Designing a minibinder against a high-potential iron-sulfur protein

The target was the high-potential iron-sulfur protein of Rubrivivax gelatinosus, a small electron carrier. Its binding site consisted mostly of loops, which presented a nonpolar patch of leucine, proline and alanine, along with exposed backbone groups and a border of glutamines and lysines.

The target sequence was: APVDEKNPQAVALGYVSDAAKADKAKYKQFVAGSHCGNCALFQGKATDAVGGCPLFAGKQVANKGWCSAWAKKA

The starting binder, 82 residues long, was: MSAFEREIVESFREWHRRQGLKGPIVILRYKGNLYVFLRRGRRYYLWIISPNPAARYYSDEEARRKYRELSSRDPEVLAVFT

Backbone model:
Amino acid sequence: APVDEKNPQAVALGYVSDAAKADKAKYKQFVAGSHCGNCALFQGKATDAVGGCPLFAGKQVANKGWCSAWAKKA
Amino acid sequence: MSAFEREIVESFREWHRRQGLKGPIVILRYKGNLYVFLRRGRRYYLWIISPNPAARYYSDEEARRKYRELSSRDPEVLAVFT
């Protein structure tokens, strides 16, 4: 199931389905070019449009999305 | 353990299983926050997750430093996945 941006957990993590919409004023740790598709936690191929994320109980996040817990994939 | 904490622990257990058991995960609880430590190859990851709000992420040297600091404070160990 896809993550709803208005879900309380999504709001708490600043999740947006498009990284261009990330609240950079609130999340100063934002790294240019970061998105779920290149996040260490993303469950899927880097080219998949969506993938699971353990921060959302395995629900699908958009590849082009972002949240405040983004971590660079090694 | 709260329902929120259980959900996070269970979600990381399933994520770890799907990754083919690459790198251990240690999940600690301390003063209302969850500390999810992951080592993957030469990289070290830490997510600090609070129920209100957001997670913060640390890597490598900072993640290792926070692990040592937290370990000296007698945190509750919620999970160790190997």
């Amino acid at each position: 199931a896809p993550v709803d941006e208005k879900n309380p957990q999504a709001v708490a993590l600043g999740y947006v389905s498009d990284a261009a919409k990330a609240d950079k004023a609130k999340y100063k740790q934002f790294v240019a070019g970061s998105h779920c598709g290149n996040c260490a936690l993303f469950q899927g191929k880097a080219t998949d449009a969506v993938g699971g994320c353990p921060l959302f109980a395995g629900k699908q996040v958009a590849n082009k999305g972002w949240c405040s817990a983004w971590a660079k994939k090694a | 353990m709260s329902a929120f904490e259980r959900e996070i622990v269970e979600s990381f257990r399933e994520w770890h299983r799907r990754q083919g058991l690459k790198g251990p995960i240690v999940i600690l609880r301390y003063k209302g926050n969850l500390y999810v430590f992951l080592r993957r190859g030469r990289r070290y990851y830490l997510w600090i997750i609070s129920p209100n709000p957001a997670a913060r992420y640390y890597s490598d040297e900072e993640a290792r430093r926070k692990y040592r600091e937290l370990s000296s404070r007698d945190p509750e160990v919620l999970a160790v996945f190997t």

All structures and changes in binding described here were computed, and none was measured. At the start, the binder's first helix lay against target L41, Q43, P54, L55 and A57, while Y45 and W47 on its third strand hydrogen-bonded to the backbone near the target's C-terminus. Each mutant carried one or two swaps in the binder and was compared with the baseline, the best design up to that point. Swaps were kept only when a mutant became the new baseline.

The first mutant carried Q19R, at a glutamine in the first helix that grazed target Q43. It was predicted to be neutral. The arginine hydrogen-bonded to the backbone of target F42 but also sat near target K73, so repulsion between positive charges may have offset the new bond.

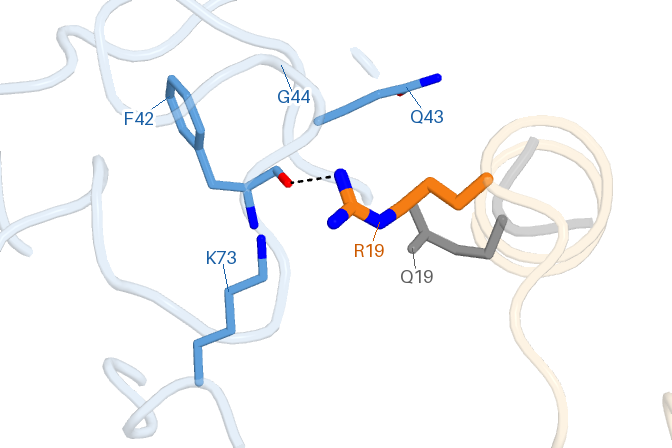
Binder swap Q19R is shown with target F42, Q43 and K73, with the old side chain in gray, the new one in orange and target residues in blue. Throughout, dashed lines are the polar contacts of just the one model drawn; some don't hold up in repeat predictions, and the text doesn't count them.

W15R was paired with D74L. In the binder, W15 hydrogen-bonded to the backbone of target L41 and rested against target L41, Q43 and P54, whereas the loop residue D74 had no lasting contact. The calculation disfavored the pair. Arginine still reached target Q43 and P54 but lost both interactions with L41. A flexible, charged side chain probably covered this nonpolar patch poorly, although D74L could have contributed.

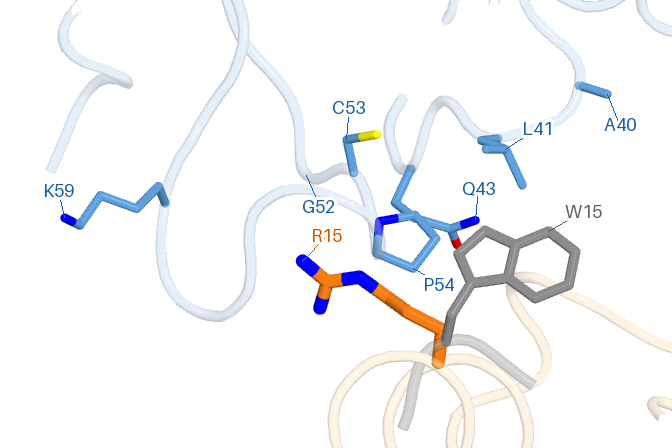
Binder swap W15R is shown with target L41, Q43 and P54.

S11W put tryptophan in place of a helix serine that lay against target P54 and A57. This mutant scored far below the baseline, and the model could not place it reliably on the target. A plausible reading is that the helix passed too close to the target loop to admit so large a ring.

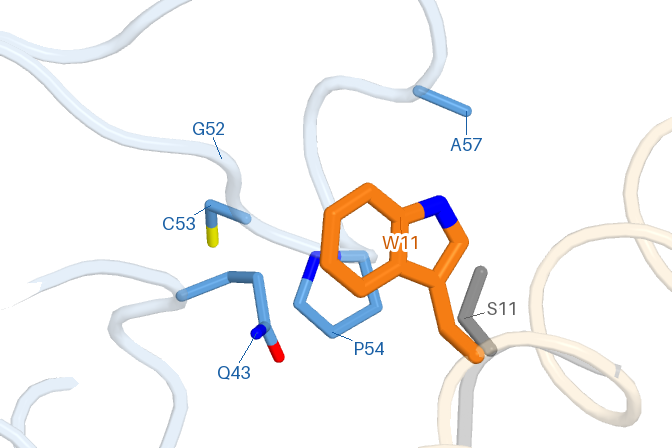
Binder swap S11W appears near target P54 and A57, with the old binder laid onto the new pose.

S11Y and W15T together changed the serine beside target P54 and A57 and the tryptophan over target L41, Q43 and P54. The combination was predicted to diminish binding. The binder shifted, with its tyrosine hydrogen-bonding to the backbone of target C53 and its threonine to target Q43. Meanwhile, binder F12 came away from target L41 and L55. The new polar contacts apparently did not repay the lost nonpolar packing.

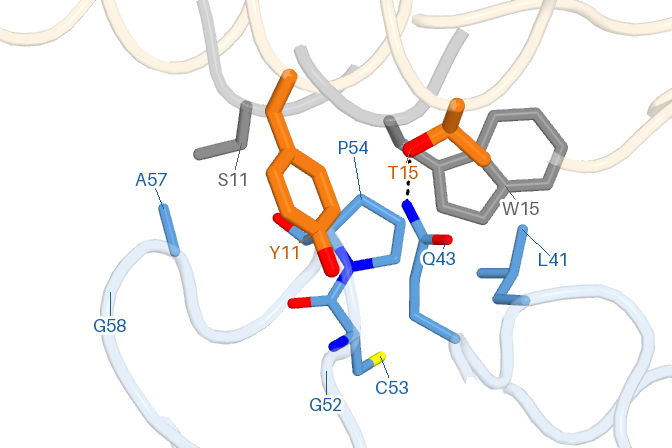
Binder swaps S11Y and W15T are shown with target L41, Q43, C53 and P54.

Another mutant combined Q19R, at the glutamine skimming target Q43, with L28V, at a first-strand leucine that made no steady contact. It scored about level with the baseline. The arginine again bonded to the backbone of target F42, and the valine stayed out of the interface. Here too, an added hydrogen bond brought no predicted gain.

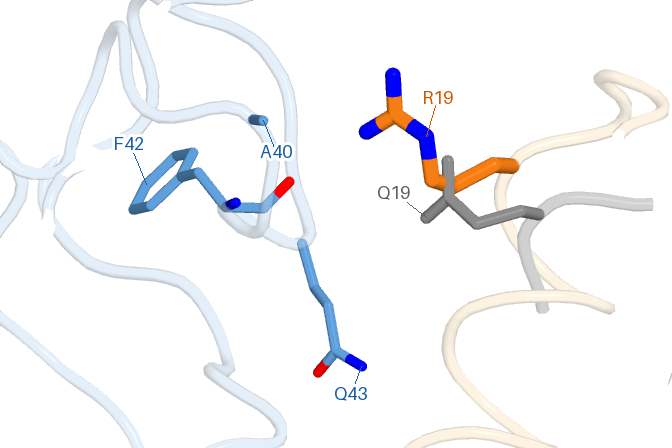
Binder swap Q19R is shown with target A40, F42 and Q43.

Y57K replaced a fourth-strand tyrosine that leaned on target A71. By the model, this mutant was less likely to bind. Lysine kept that contact, but across the interface binder F12 lost target L55, and the hydrogen bond from binder W15 moved from the backbone of target L41 to that of A40. The cost may therefore have come from a reseating of the helix.

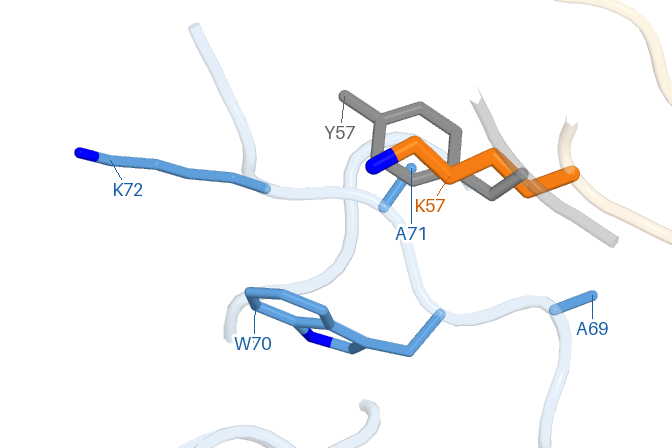
Binder swap Y57K is shown with target A69, W70, A71 and K72.

F4Y and S11F both fell in the first helix, where the phenylalanine only brushed target Q9 and the serine met target P54 and A57. They were predicted to be strongly deleterious, and no dependable bound arrangement emerged. The resemblance to S11W suggested crowding at binder position 11, though F4Y was not tested alone.

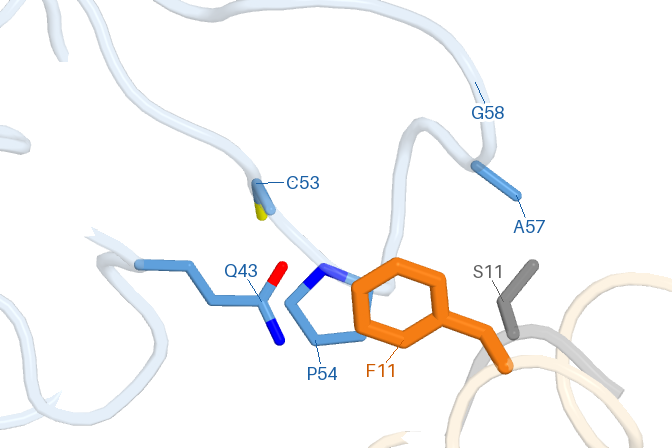
Binder swap S11F is shown with target P54, A57 and G58.

A55L enlarged a fourth-strand alanine that lightly touched target L13, S68 and A69. The calculation neither favored nor disfavored it. The leucine reached target Q29, but binder Y45 lost its hydrogen bonds to the backbone of target K72 and A74. A gain at one edge of the site seems to have been paid for at another.

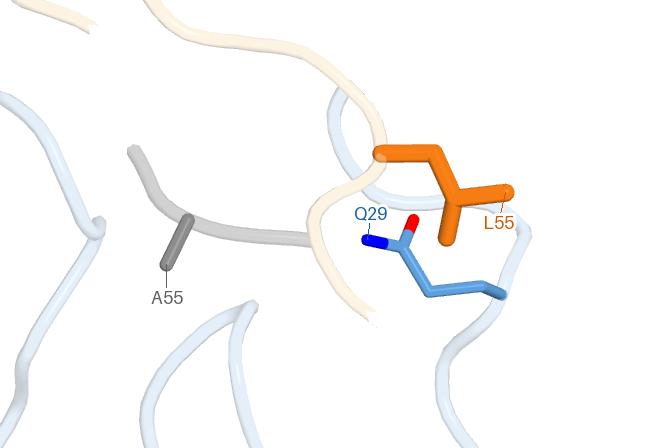
Binder swap A55L appears beside target Q29, with the old binder laid onto the new pose.

W15A and W47Y replaced both interface tryptophans. The first covered target L41, Q43 and P54, and the second contacted target L41 and A71 and bonded to the backbone of A69. The mutant was predicted to be neutral. The binder settled differently, with the alanine scarcely touching the target and the tyrosine against target L41, L55 and A69. New contacts, including binder I8 with target A57, may have compensated. Tryptophan at binder position 15 was thus dispensable in at least this setting.

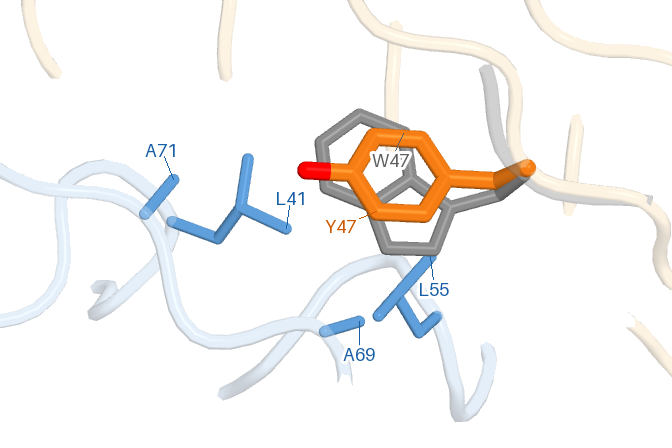
Binder swap W47Y appears with target L41, L55, A69 and A71, with the old binder laid onto the new pose.

I8K changed a helix isoleucine in faint contact with target Q9 and L55, and S11I accompanied it at the serine facing target P54 and A57. The calculation heavily disfavored this mutant and gave no trustworthy complex. Either a charge near the nonpolar patch or a branched side chain in a tight space could have been responsible.

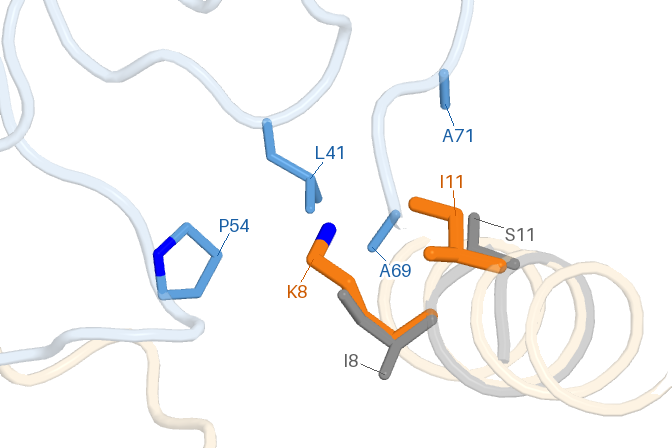
Binder swaps S11I and I8K appear with target L41, P54, A69 and A71, with the old binder laid onto the new pose.

P53G removed a fourth-strand proline that just reached target A12. It was predicted to boost binding greatly, and the mutant became the baseline. The glycine made only glancing contact with target Q9, A12 and L13, while neighboring binder A54 now rested on target A12. So modest a change in contacts hardly explained the result. Proline restricts the backbone and glycine frees it, which may have let this segment fit the target better.

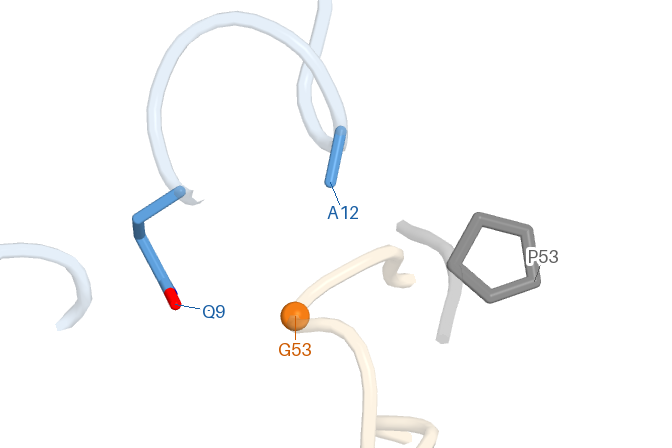
Binder swap P53G appears near target Q9 and A12, with the old binder laid onto the new pose.

With P53G in place, S11M lengthened the side chain facing target P54 and A57. The mutant scored below the baseline. Methionine kept both contacts and added target L55, but binder E7 lost target A57, and binder R18 and Q19 lost their hold on target Q43. Even a flexible side chain apparently needed enough room to disturb the rest of the helix.

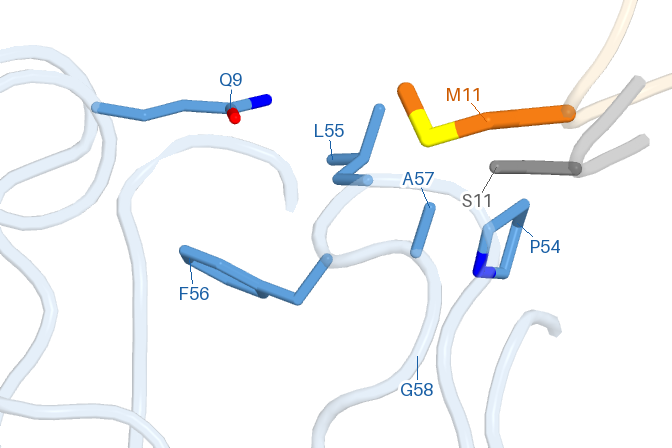
Binder swap S11M is shown with target P54, L55 and A57.

F12L altered the helix phenylalanine that spanned target L41, P54 and L55. The swap was predicted to be deleterious. Leucine reached only target P54, and binder W15 lost its bond to the backbone of target L41. Nonpolar character alone seemed insufficient here, since bridging the target's leucines probably took the breadth of a ring.

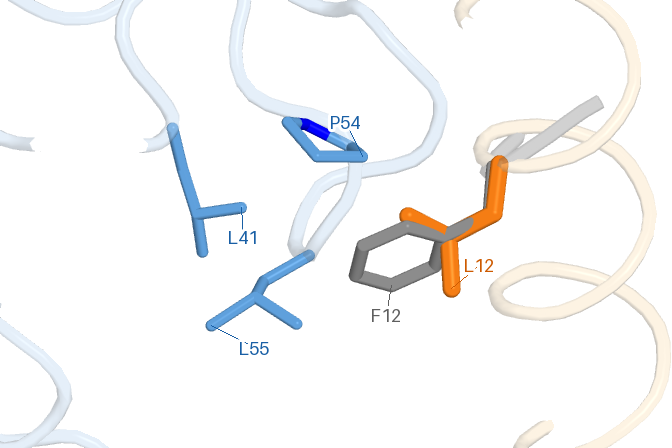
Binder swap F12L is shown with target L41, P54 and L55.

Q19E placed an acid at the helix glutamine, which in this baseline hydrogen-bonded to target Q43. By the model, the mutant was about as likely to bind as before. Glutamate lost the bond and only skirted target F42 and Q43. As with arginine, the result suggested that polar contacts at this edge mattered little, perhaps because water could replace them.

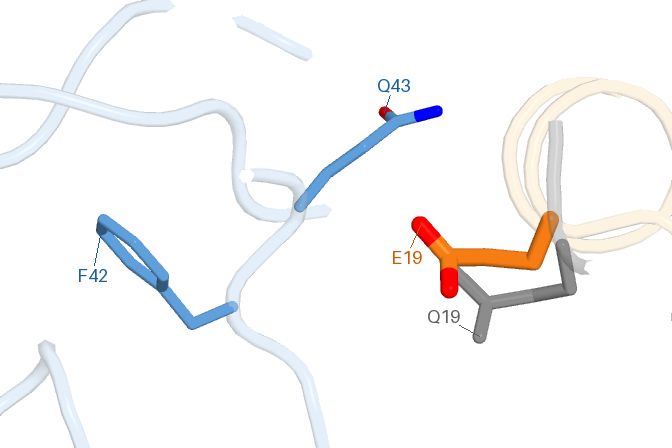
Binder swap Q19E is shown with target F42 and Q43.

R18T came with W47K. The helix arginine lay against target Q43, and the strand tryptophan covered target L41, A69 and A71 while bonding to the backbone of A69. Together the swaps were predicted to diminish binding sharply, leaving the binder's placement uncertain. Putting a charge where a ring had covered nonpolar surface was the likelier cause, but the two effects were not separated.

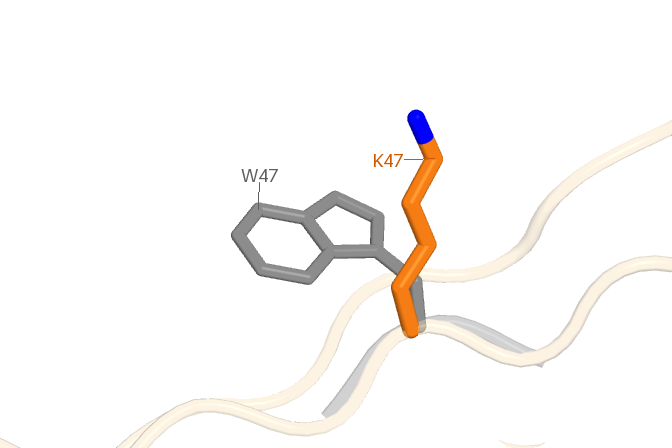
Binder swap W47K appears with the old binder laid onto the new pose and no target residue near enough to draw.

W15F was joined by G41R. The tryptophan contacted target L41 and P54 and hydrogen-bonded to target Q43 and the L41 backbone, while the loop glycine had no stable contact. The calculation favored this mutant, and both swaps entered the baseline. Phenylalanine lay against target L41, Q43 and P54 without those bonds, and the arginine grazed target A74. A smaller ring apparently sufficed to cover the patch, though the gain could not be assigned to either swap.

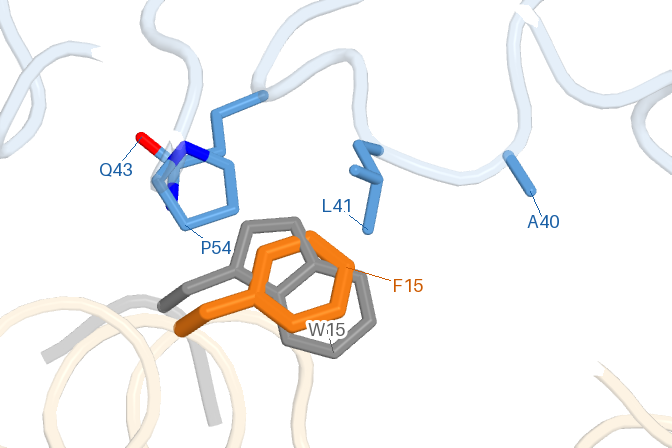
Binder swap W15F is shown with target L41, Q43 and P54.

R40V and Y57A changed a second-strand arginine that bonded to the backbone of target A40 and the tyrosine that now lay along target A69, W70 and A71. The mutant scored far above the baseline and replaced it. The valine met target A74, and the alanine retained target A69. Binder W47 traded target A71 for A40, and the backbone of binder G53 gained a hydrogen bond to target Q9. Smaller side chains may have let the sheet settle more comfortably, and removing a positive charge near target K72 and K73 may have helped. That would also fit the poorer result of Y57K, which added such a charge, but neither R40V nor Y57A was tested alone.

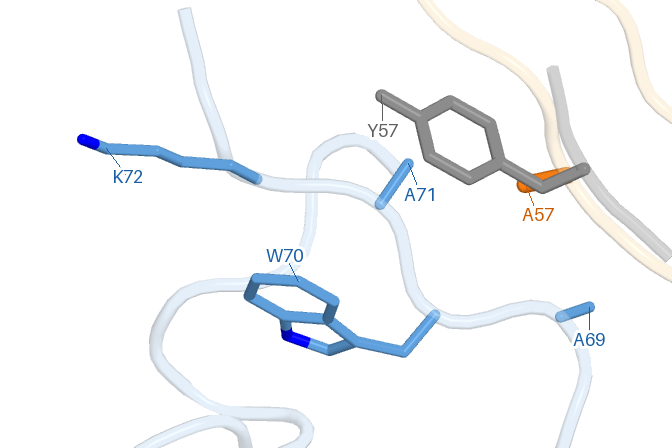
Binder swap Y57A is shown with target A69, W70, A71 and K72.

This mutant was the best design overall. It carried W15F, R40V, G41R, P53G and Y57A, and by the model it was far more likely to bind than the starting binder.

Its sequence was: MSAFEREIVESFREFHRRQGLKGPIVILRYKGNLYVFLRVRRRYYLWIISPNGAARAYSDEEARRKYRELSSRDPEVLAVFT

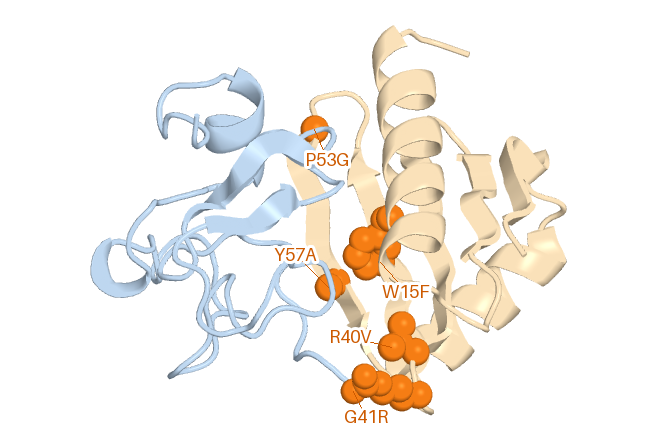
The final complex is shown with the target in pale blue, the binder in pale orange and the side chains that differ from the start as orange spheres.

Taken together, the predictions favored a binder that covered target L41, P54 and L55 with aromatic and other nonpolar side chains. Binder F12, F15, W47 and I49 supplied that cover, while binder Y45 and W47 also hydrogen-bonded to the target's C-terminal backbone. In the binder, position 12 did better with phenylalanine than leucine, and position 47 held up with an aromatic ring. Position 15 was more adaptable, and position 19 tolerated either charge. The largest predicted gains came with glycine at binder position 53 and with the pairing of valine at 40 and alanine at 57. The predictions argued against lysine at binder position 57 and, less certainly because those swaps came in pairs, against positive charges at 8, 15 and 47. Most consistently, they favored keeping a small serine at binder position 11, where every mutant with a larger side chain scored below its baseline.